Tuning a nanobody against an IST1 homolog

The target is an IST1 homolog from flowering plants (Pentapetalae), possibly a single domain of the protein. Its site is mostly helical, with exposed hydrophobic side chains set among charged ones.

Target sequence: MFLSPLKKDTQIKQLRRELAQLLESGHTQTALIRVEHVVREEKTVAAYELVGIYCELIIVRLGVIDSHKTWPNDLKEAVASVLYASKMLSDVAELADVVKYFSAKYDKYFVSAAVGLQSDFGVSRLLVDKLSVKAPDGPTKNKILKEIAT

Starting nanobody: QVQLQESGGGLVQPGGSLRLSCAASGLISGIRAMGWFRQAPGKEREFVAMIIIKYDKIDYADSVKGRFTISRDNGKNTVYLQMDSLKPEDTAVYYCAALIRLGSSSSLRGFYRSWGQGTQVTVSS

Predicted starting complex, target first:
């Protein structure tokens, strides 16, 4: 289990409920400030889900394909993305364990990807966005507030 | 749990087109990604295309990029593979696959894979 995502989902639901209460009571400026926390937590949960999907894609492609040729570019993306996530979330022990497991089991693929990984080039842009600490823009904040108000 | 049914395979001339469909049924709310793999006789199953449902993030194998297009309907239970400019090398059984999350939406673990039974695509003059 990565980062106890069950606790984060519960926290997000409570934060969204609190924002709905602020909007109902007319505290719109306070809601605008606090929505950034909801956006950050939702991005973190999305990142964990993407990592899980990429892990499964690695397993199904490597376990089905016994290839001695060059890495397909789209498999390189999945491997680079898992490695990137493990570096950006270095305090998440489960991610380190997943990388260790894949390196031990699929060594020739992970070693090649690790050697080529010197930047976020080849990493899923969607994952990079979800792991970004960049503050959300106004349209993003307004979209989330509209979803909560409904 | 999740059942996948492919359709749309057949015989086509080189340069022709086919559209494959994959309908998912059962507990489909857990589906997070859907895609296509193919297996030619005597070869290993290989990735063709996939879409991550929530984000509409699409990836293609290099061998089909620019010729194949994956898409889905608004209901999110059917995916399509439009195959244009078909070559004899595209001859294979095409399998639909789905990644399904087990349990609650908060679990990052517990994906399982479901496979269709496959549909034959033959590209021959």
């Amino acid at each position: 289990m990565f980062l106890s995502p069950l606790k984060k989902d519960t926290q997000i639901k409570q934060l969204r409920r609190e924002l709905a209460q602020l909007l109902e009571s007319g505290h719109t400026q306070t809601a605008l400030i606090r929505v950034e926390h909801v956006v950050r937590e939702e991005k973190t949960v999305a990142a964990y889900e993407l990592v899980g999907i990429y892990c499964e894609l690695i397993i199904v492609r490597l376990g089905v394909i016994d290839s001695h040729k060059t890495w397909p570019n789209d498999l390189k993306e999945a491997v680079a993305s898992v490695l990137y996530a493990s570096k950006m979330l270095s305090d998440v022990a489960e991610l380190a364990d997943v990388v260790k497991y894949f390196s031990a089991k699929y060594d020739k693929y992970f070693v090649s990807a690790a050697v080529g990984l010197q930047s976020d080039f080849g990493v899923s842009r969607l994952l990079v966005d979800k792991l970004s600490v960049k503050a959300p823009d106004g349209p993003t904040k307004n979209k989330i507030l509209k979803e909560i108000a409904t | 749990q999740v059942q996948l049914q492919e359709s749309g395979g057949g015989l086509v001339q080189p340069g022709g087109s086919l559209r494959l469909s994959c309908a998912a049924s059962g507990l489909i709310s857990g589906i997070r990604a859907m895609g296509w793999f193919r297996q030619a006789p005597g070869k290993e199953r290989e990735f063709v295309a996939m879409i991550i449902i929530k984000y509409d993030k699409i990836d293609y194998a290099d061998s089909v990029k620019g010729r194949f297009t994956i898409s889905r309907d608004n209901g999110k239970n059917t995916v399509y593979l439009q195959m244009d400019s078909l070559k004899p090398e595209d001859t294979a059984v095409y399998y639909c696959a789905a990644l399904i999350r087990l349990g609650s939406s908060s679990s990052l673990r517990g994906f399982y894979r479901s496979w269709g039974q496959g549909t034959q695509v033959t590209v021959s003059s």

Every structure and binding effect described here is predicted by computation, not measured. Residues are numbered sequentially along each chain, not by an antibody scheme.

1. If I52V were the only difference from the starting design, would binding remain the same? Result: No, it is predicted to fall sharply. Ile52 in CDR2 rests against target Ile53, and with valine the nanobody cannot be placed reliably. Valine is only one carbon smaller, which suggests that this hydrophobic contact needs isoleucine's full reach.

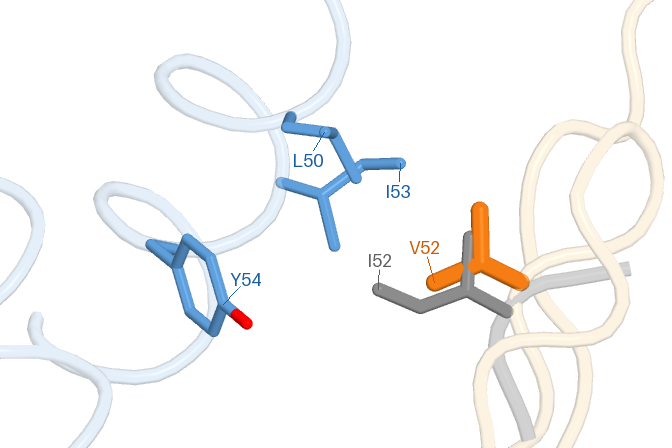
I52V with target Leu50, Ile53 and Tyr54, showing the old side chain in gray, the new in orange and target residues in blue. Dashes in these pictures mark polar contacts in a single prediction; only those that persist from model to model count as bonds in the text.

2. What is the call on K57M: keep, cut or indifferent? Result: Cut; predicted binding is far worse. Lys57 in CDR2 forms a salt bridge with target Glu77 and lies against target Leu126. Methionine offers a long chain without the charge, and the mutant has no dependable binding geometry, so the salt bridge probably matters.

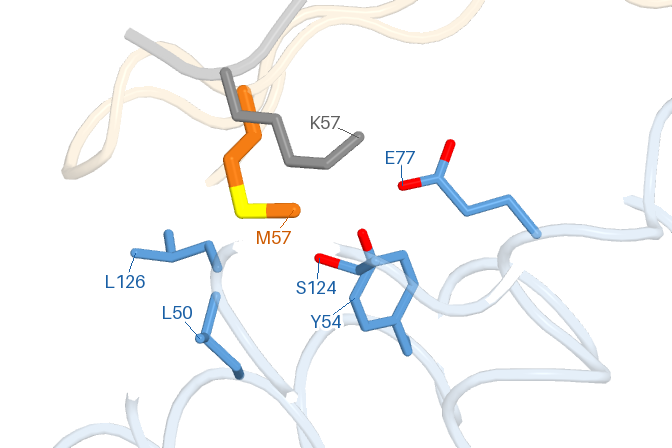
K57M with target Tyr54, Glu77 and Leu126.

3. Where does the K57S mutant stand relative to the best design so far? Result: Far behind in predicted binding. Serine has neither lysine's charge nor its length, and again no convincing complex emerges. Both swaps point to a need for positive charge beside target Glu77, perhaps because the nanobody's acidic Asp59 also sits close to it.

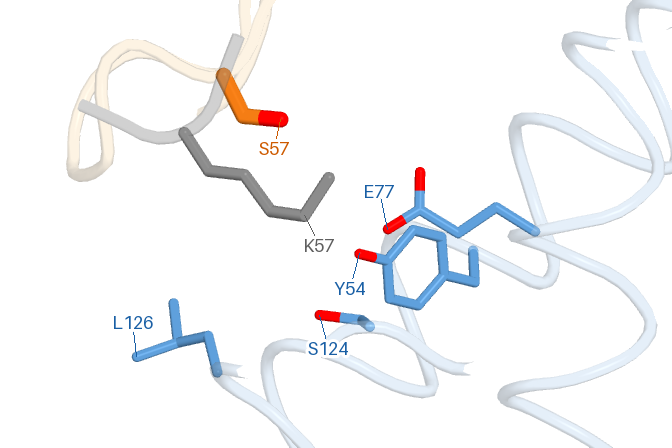
K57S with target Glu77, Ser124 and Leu126.

4. With L108V as the only change, would binding stay the same? Result: No, it is predicted to increase, and the swap is carried forward. Leu108 in CDR3 contacts target Tyr48, whereas valine also meets target Val51, Val92 and Glu94. The compact, branched side chain seems to settle more snugly here. Meanwhile, framework Asp62 trades a hydrogen bond to target Asn73 for packing and a backbone hydrogen bond with target Asp74.

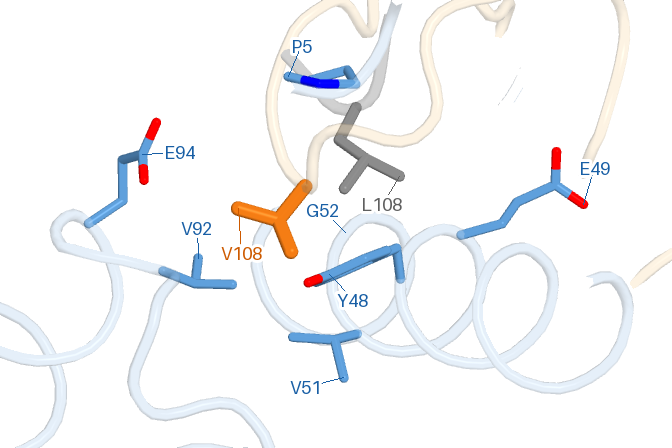
L108V with target Tyr48, Val51, Val92 and Glu94.

5. Keep, cut or indifferent: which is Y55E? Result: Cut; modelled binding worsens greatly. Tyr55 in CDR2 lies against target Leu50, Leu126 and Lys130, and the mutant's placement is uncertain. Glutamate could in principle pair with that lysine, but replacing a ring with a charge beside two leucines probably costs much more.

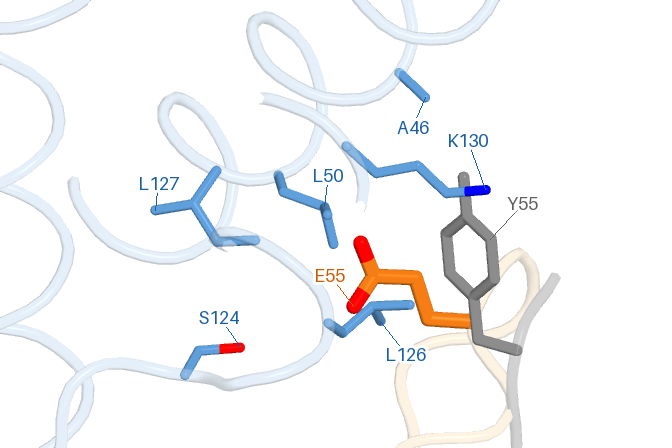
Y55E laid onto the earlier design's pose, with target Leu50, Leu126 and Lys130.

6. Where does S106R stand against the best design so far? Result: Level in predicted binding, and not adopted. Ser106 in CDR3 touches target Pro5 and Val45 and hydrogen-bonds to the proline's backbone. Arginine finds no lasting partner, while nanobody Met50 leaves target Leu57 and nanobody Val108 leaves target Tyr48. The contacts do not explain why these losses are tolerated.

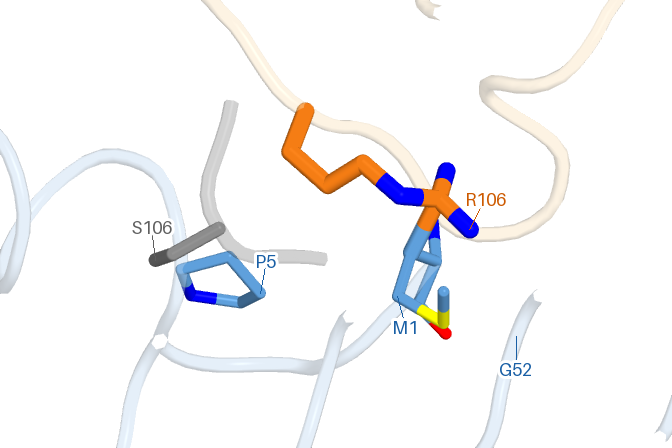
S106R with target Met1, Pro5 and Gly52, the old binder laid onto the new pose.

7. If F111H were the only difference from the best design so far, would binding hold steady? Result: No, it is expected to decrease. Phe111 in CDR3 covers target Gly52, Ile53 and Glu56, and the smaller, more polar histidine loses Ile53. Nanobody Arg32 picks up that isoleucine and nanobody Arg109 gains a salt bridge with target Glu94, apparently without making up for the hydrophobic ring.

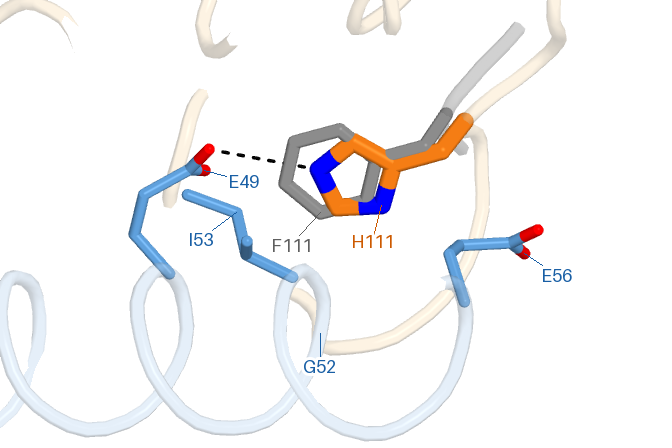
F111H with target Gly52, Ile53 and Glu56.

8. What is the call on M50Q: keep, cut or indifferent? Result: Cut; computed binding drops steeply. Met50 in CDR2 leans on target Leu57, and with glutamine no trustworthy arrangement is found. The two side chains are similar in size, so the likely trouble is a polar amide facing a hydrophobic surface.

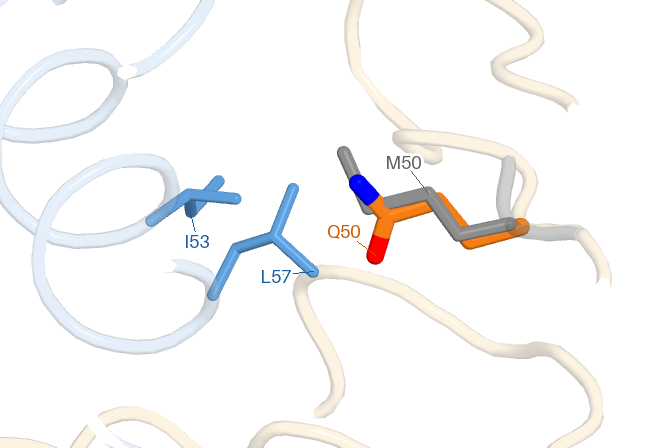
M50Q laid onto the earlier design's pose, with target Ile53 and Leu57.

9. How does S105D compare with the best design so far? Result: About even in modelled binding, so serine stays. Ser105 in CDR3 only grazes target Pro5 and Asp9. Aspartate sits near the similarly charged target Glu49. Framework Glu44 gains a hydrogen bond to the backbone of target Val64, while framework Asp62 stops packing against target Asp74. These effects may be small or may cancel.

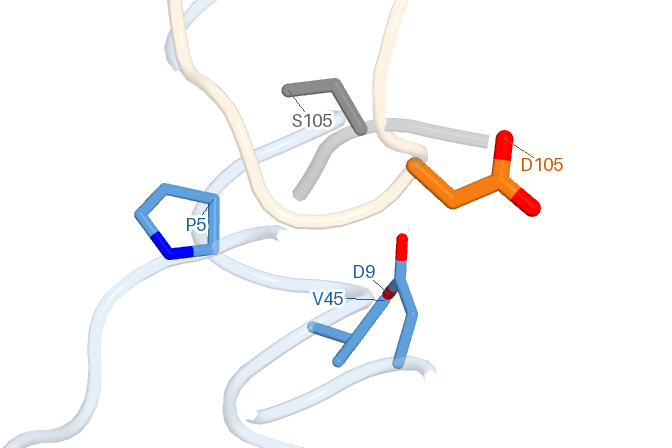
S105D with target Pro5, Asp9 and Val45.

10. Would binding remain the same with S107V as the only change? Result: No, it is predicted to increase, and the swap joins L108V. Ser107 in CDR3 merely brushes target Pro5 and Tyr48. Valine nestles among target Phe2, Pro5, Tyr48 and Val92, and its backbone hydrogen-bonds to target Glu94. Filling this hydrophobic patch plausibly drives the gain, though neighbors shift too. Nanobody Ser106 now hydrogen-bonds to target Glu94, and nanobody Val108 exchanges target Tyr48, Val51 and Val92 for Cys55. In CDR2, Met50 gains contact with target Ile53.

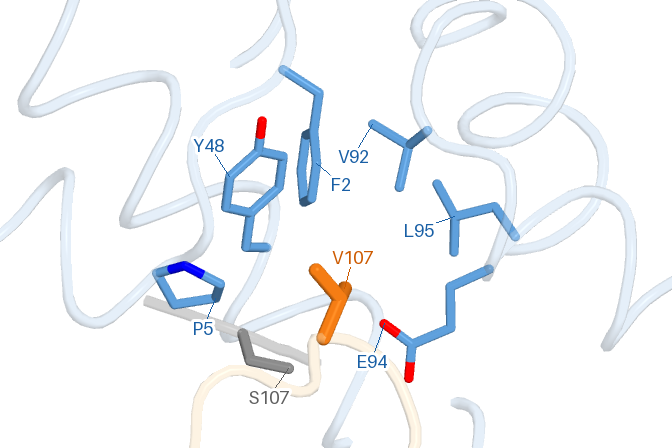
S107V with target Phe2, Pro5, Tyr48, Val92 and Glu94.

11. Keep, cut or indifferent: which is S106P? Result: Cut; predicted binding is much weaker. Proline touches target Pro5 but gives up serine's hydrogen bond to target Glu94. Nanobody Val107 and Val108 lose their backbone hydrogen bonds to that glutamate, and Val107 leaves target Pro5, although nanobody Ser104 gains contact with target Leu6. Since arginine is tolerated here, albeit before S107V, proline's rigid backbone is a likelier cause than the missing hydroxyl alone.

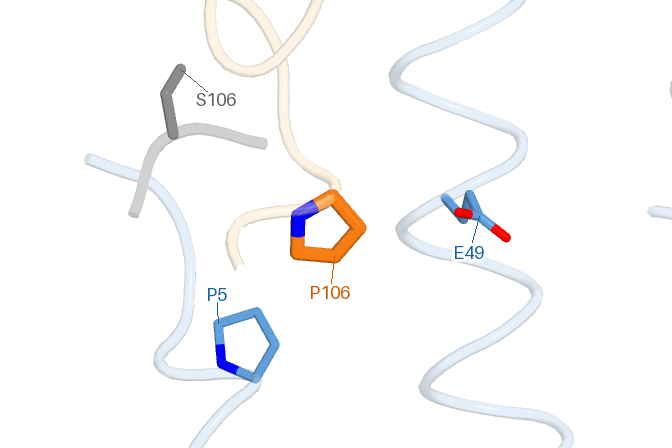
S106P with target Pro5 and Glu49, the old binder laid onto the new pose.

12. Where does Y55D stand relative to the best design so far? Result: Far behind in computed binding. The CDR2 ring that meets target Leu50, Leu126 and Lys130 is gone, and the mutant cannot be positioned with confidence. As with glutamate, an acid seems ill suited to this largely hydrophobic patch.

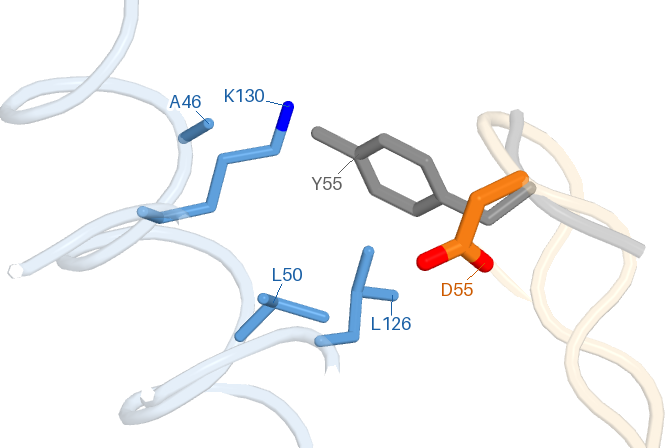
Y55D laid onto the earlier design's pose, with target Leu50, Leu126 and Lys130.

13. If S104G were the only difference, would binding remain the same? Result: Yes, it is predicted to stay about the same, and the swap is left out. Ser104 in CDR3 skims target Leu6, while glycine forms a hydrogen bond with it, backbone to backbone. Nanobody Asp62 also bonds to the backbone of target Asp74, and nanobody Arg101 meets target Glu49. Glycine's added flexibility may offset these gains.

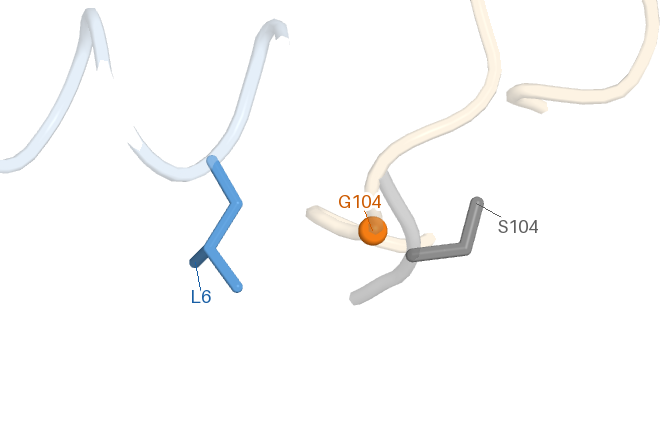
S104G with target Leu6.

14. What is the call on Y55F: keep, cut or indifferent? Result: Indifferent; predicted binding is flat, so tyrosine stays. Phenylalanine retains target Leu50 and Leu126 and trades target Lys130 for Ala46. Set beside the two acidic mutants, this suggests that the ring against the leucines matters and the hydroxyl is dispensable.

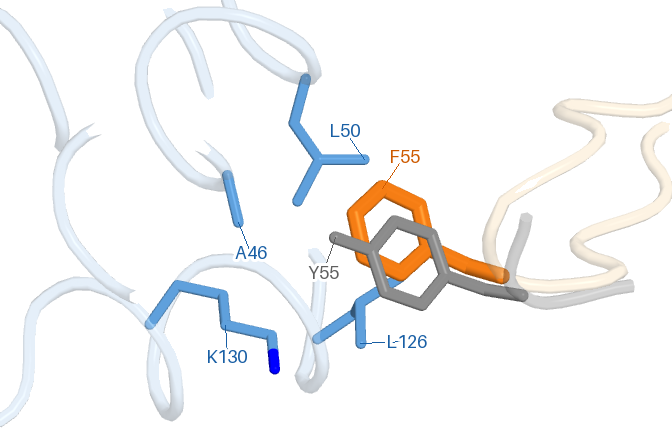
Y55F with target Ala46, Leu50, Leu126 and Lys130.

15. Where does L99W stand against the best design so far? Result: Level in expected binding, and not adopted. Leu99 in CDR3 contacts target Ile53 and Glu56, and tryptophan keeps only Glu56. Nanobody Arg101 replaces Arg32 in packing against target Glu49, and framework Asp62 bonds to the backbone of target Asp74. However, nanobody Phe111 and Trp115 lose target Glu56 and Val60, respectively. The extra bulk appears to redistribute contacts without net benefit.

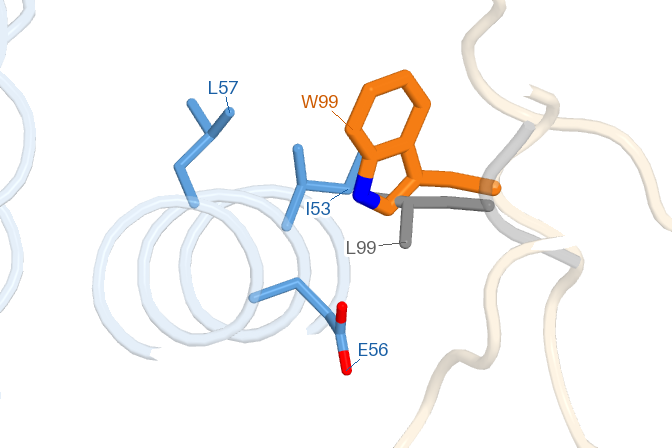
L99W with target Ile53, Glu56 and Leu57.

The best design overall is S107V/L108V. It is predicted to bind far better than the start, with moderate confidence in its modelled interface.

Final nanobody: QVQLQESGGGLVQPGGSLRLSCAASGLISGIRAMGWFRQAPGKEREFVAMIIIKYDKIDYADSVKGRFTISRDNGKNTVYLQMDSLKPEDTAVYYCAALIRLGSSSVVRGFYRSWGQGTQVTVSS

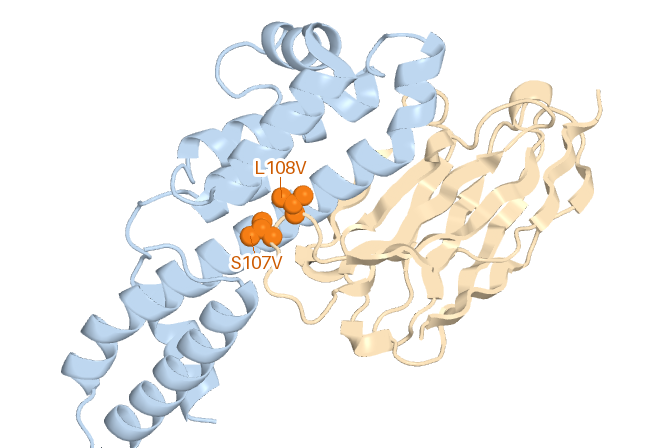
The whole final complex, with the target pale blue, the nanobody pale orange and the S107V/L108V side chains as orange spheres.

The predictions favor a binder that covers the target's hydrophobic stretch from Leu50 to Val60. On the nanobody, that means nonpolar Met50, full-length Ile52, an aromatic ring at 55 and hydrophobic Phe111, with positive Lys57 facing target Glu77. They also favor valines at nanobody positions 107 and 108, in a loop whose backbone can hydrogen-bond to target Glu94. Framework Phe37, Phe47 and Trp115 add packing, and nanobody Arg32 and Arg113 form salt bridges with target Glu49 and Glu56, though no mutant tests these.

The predictions disfavor acids at nanobody position 55, polar replacements at 50 or 111, shortening at 52, loss of charge at 57 and proline at 106. The swaps tried at 99, 104 and 105 bring no predicted advantage.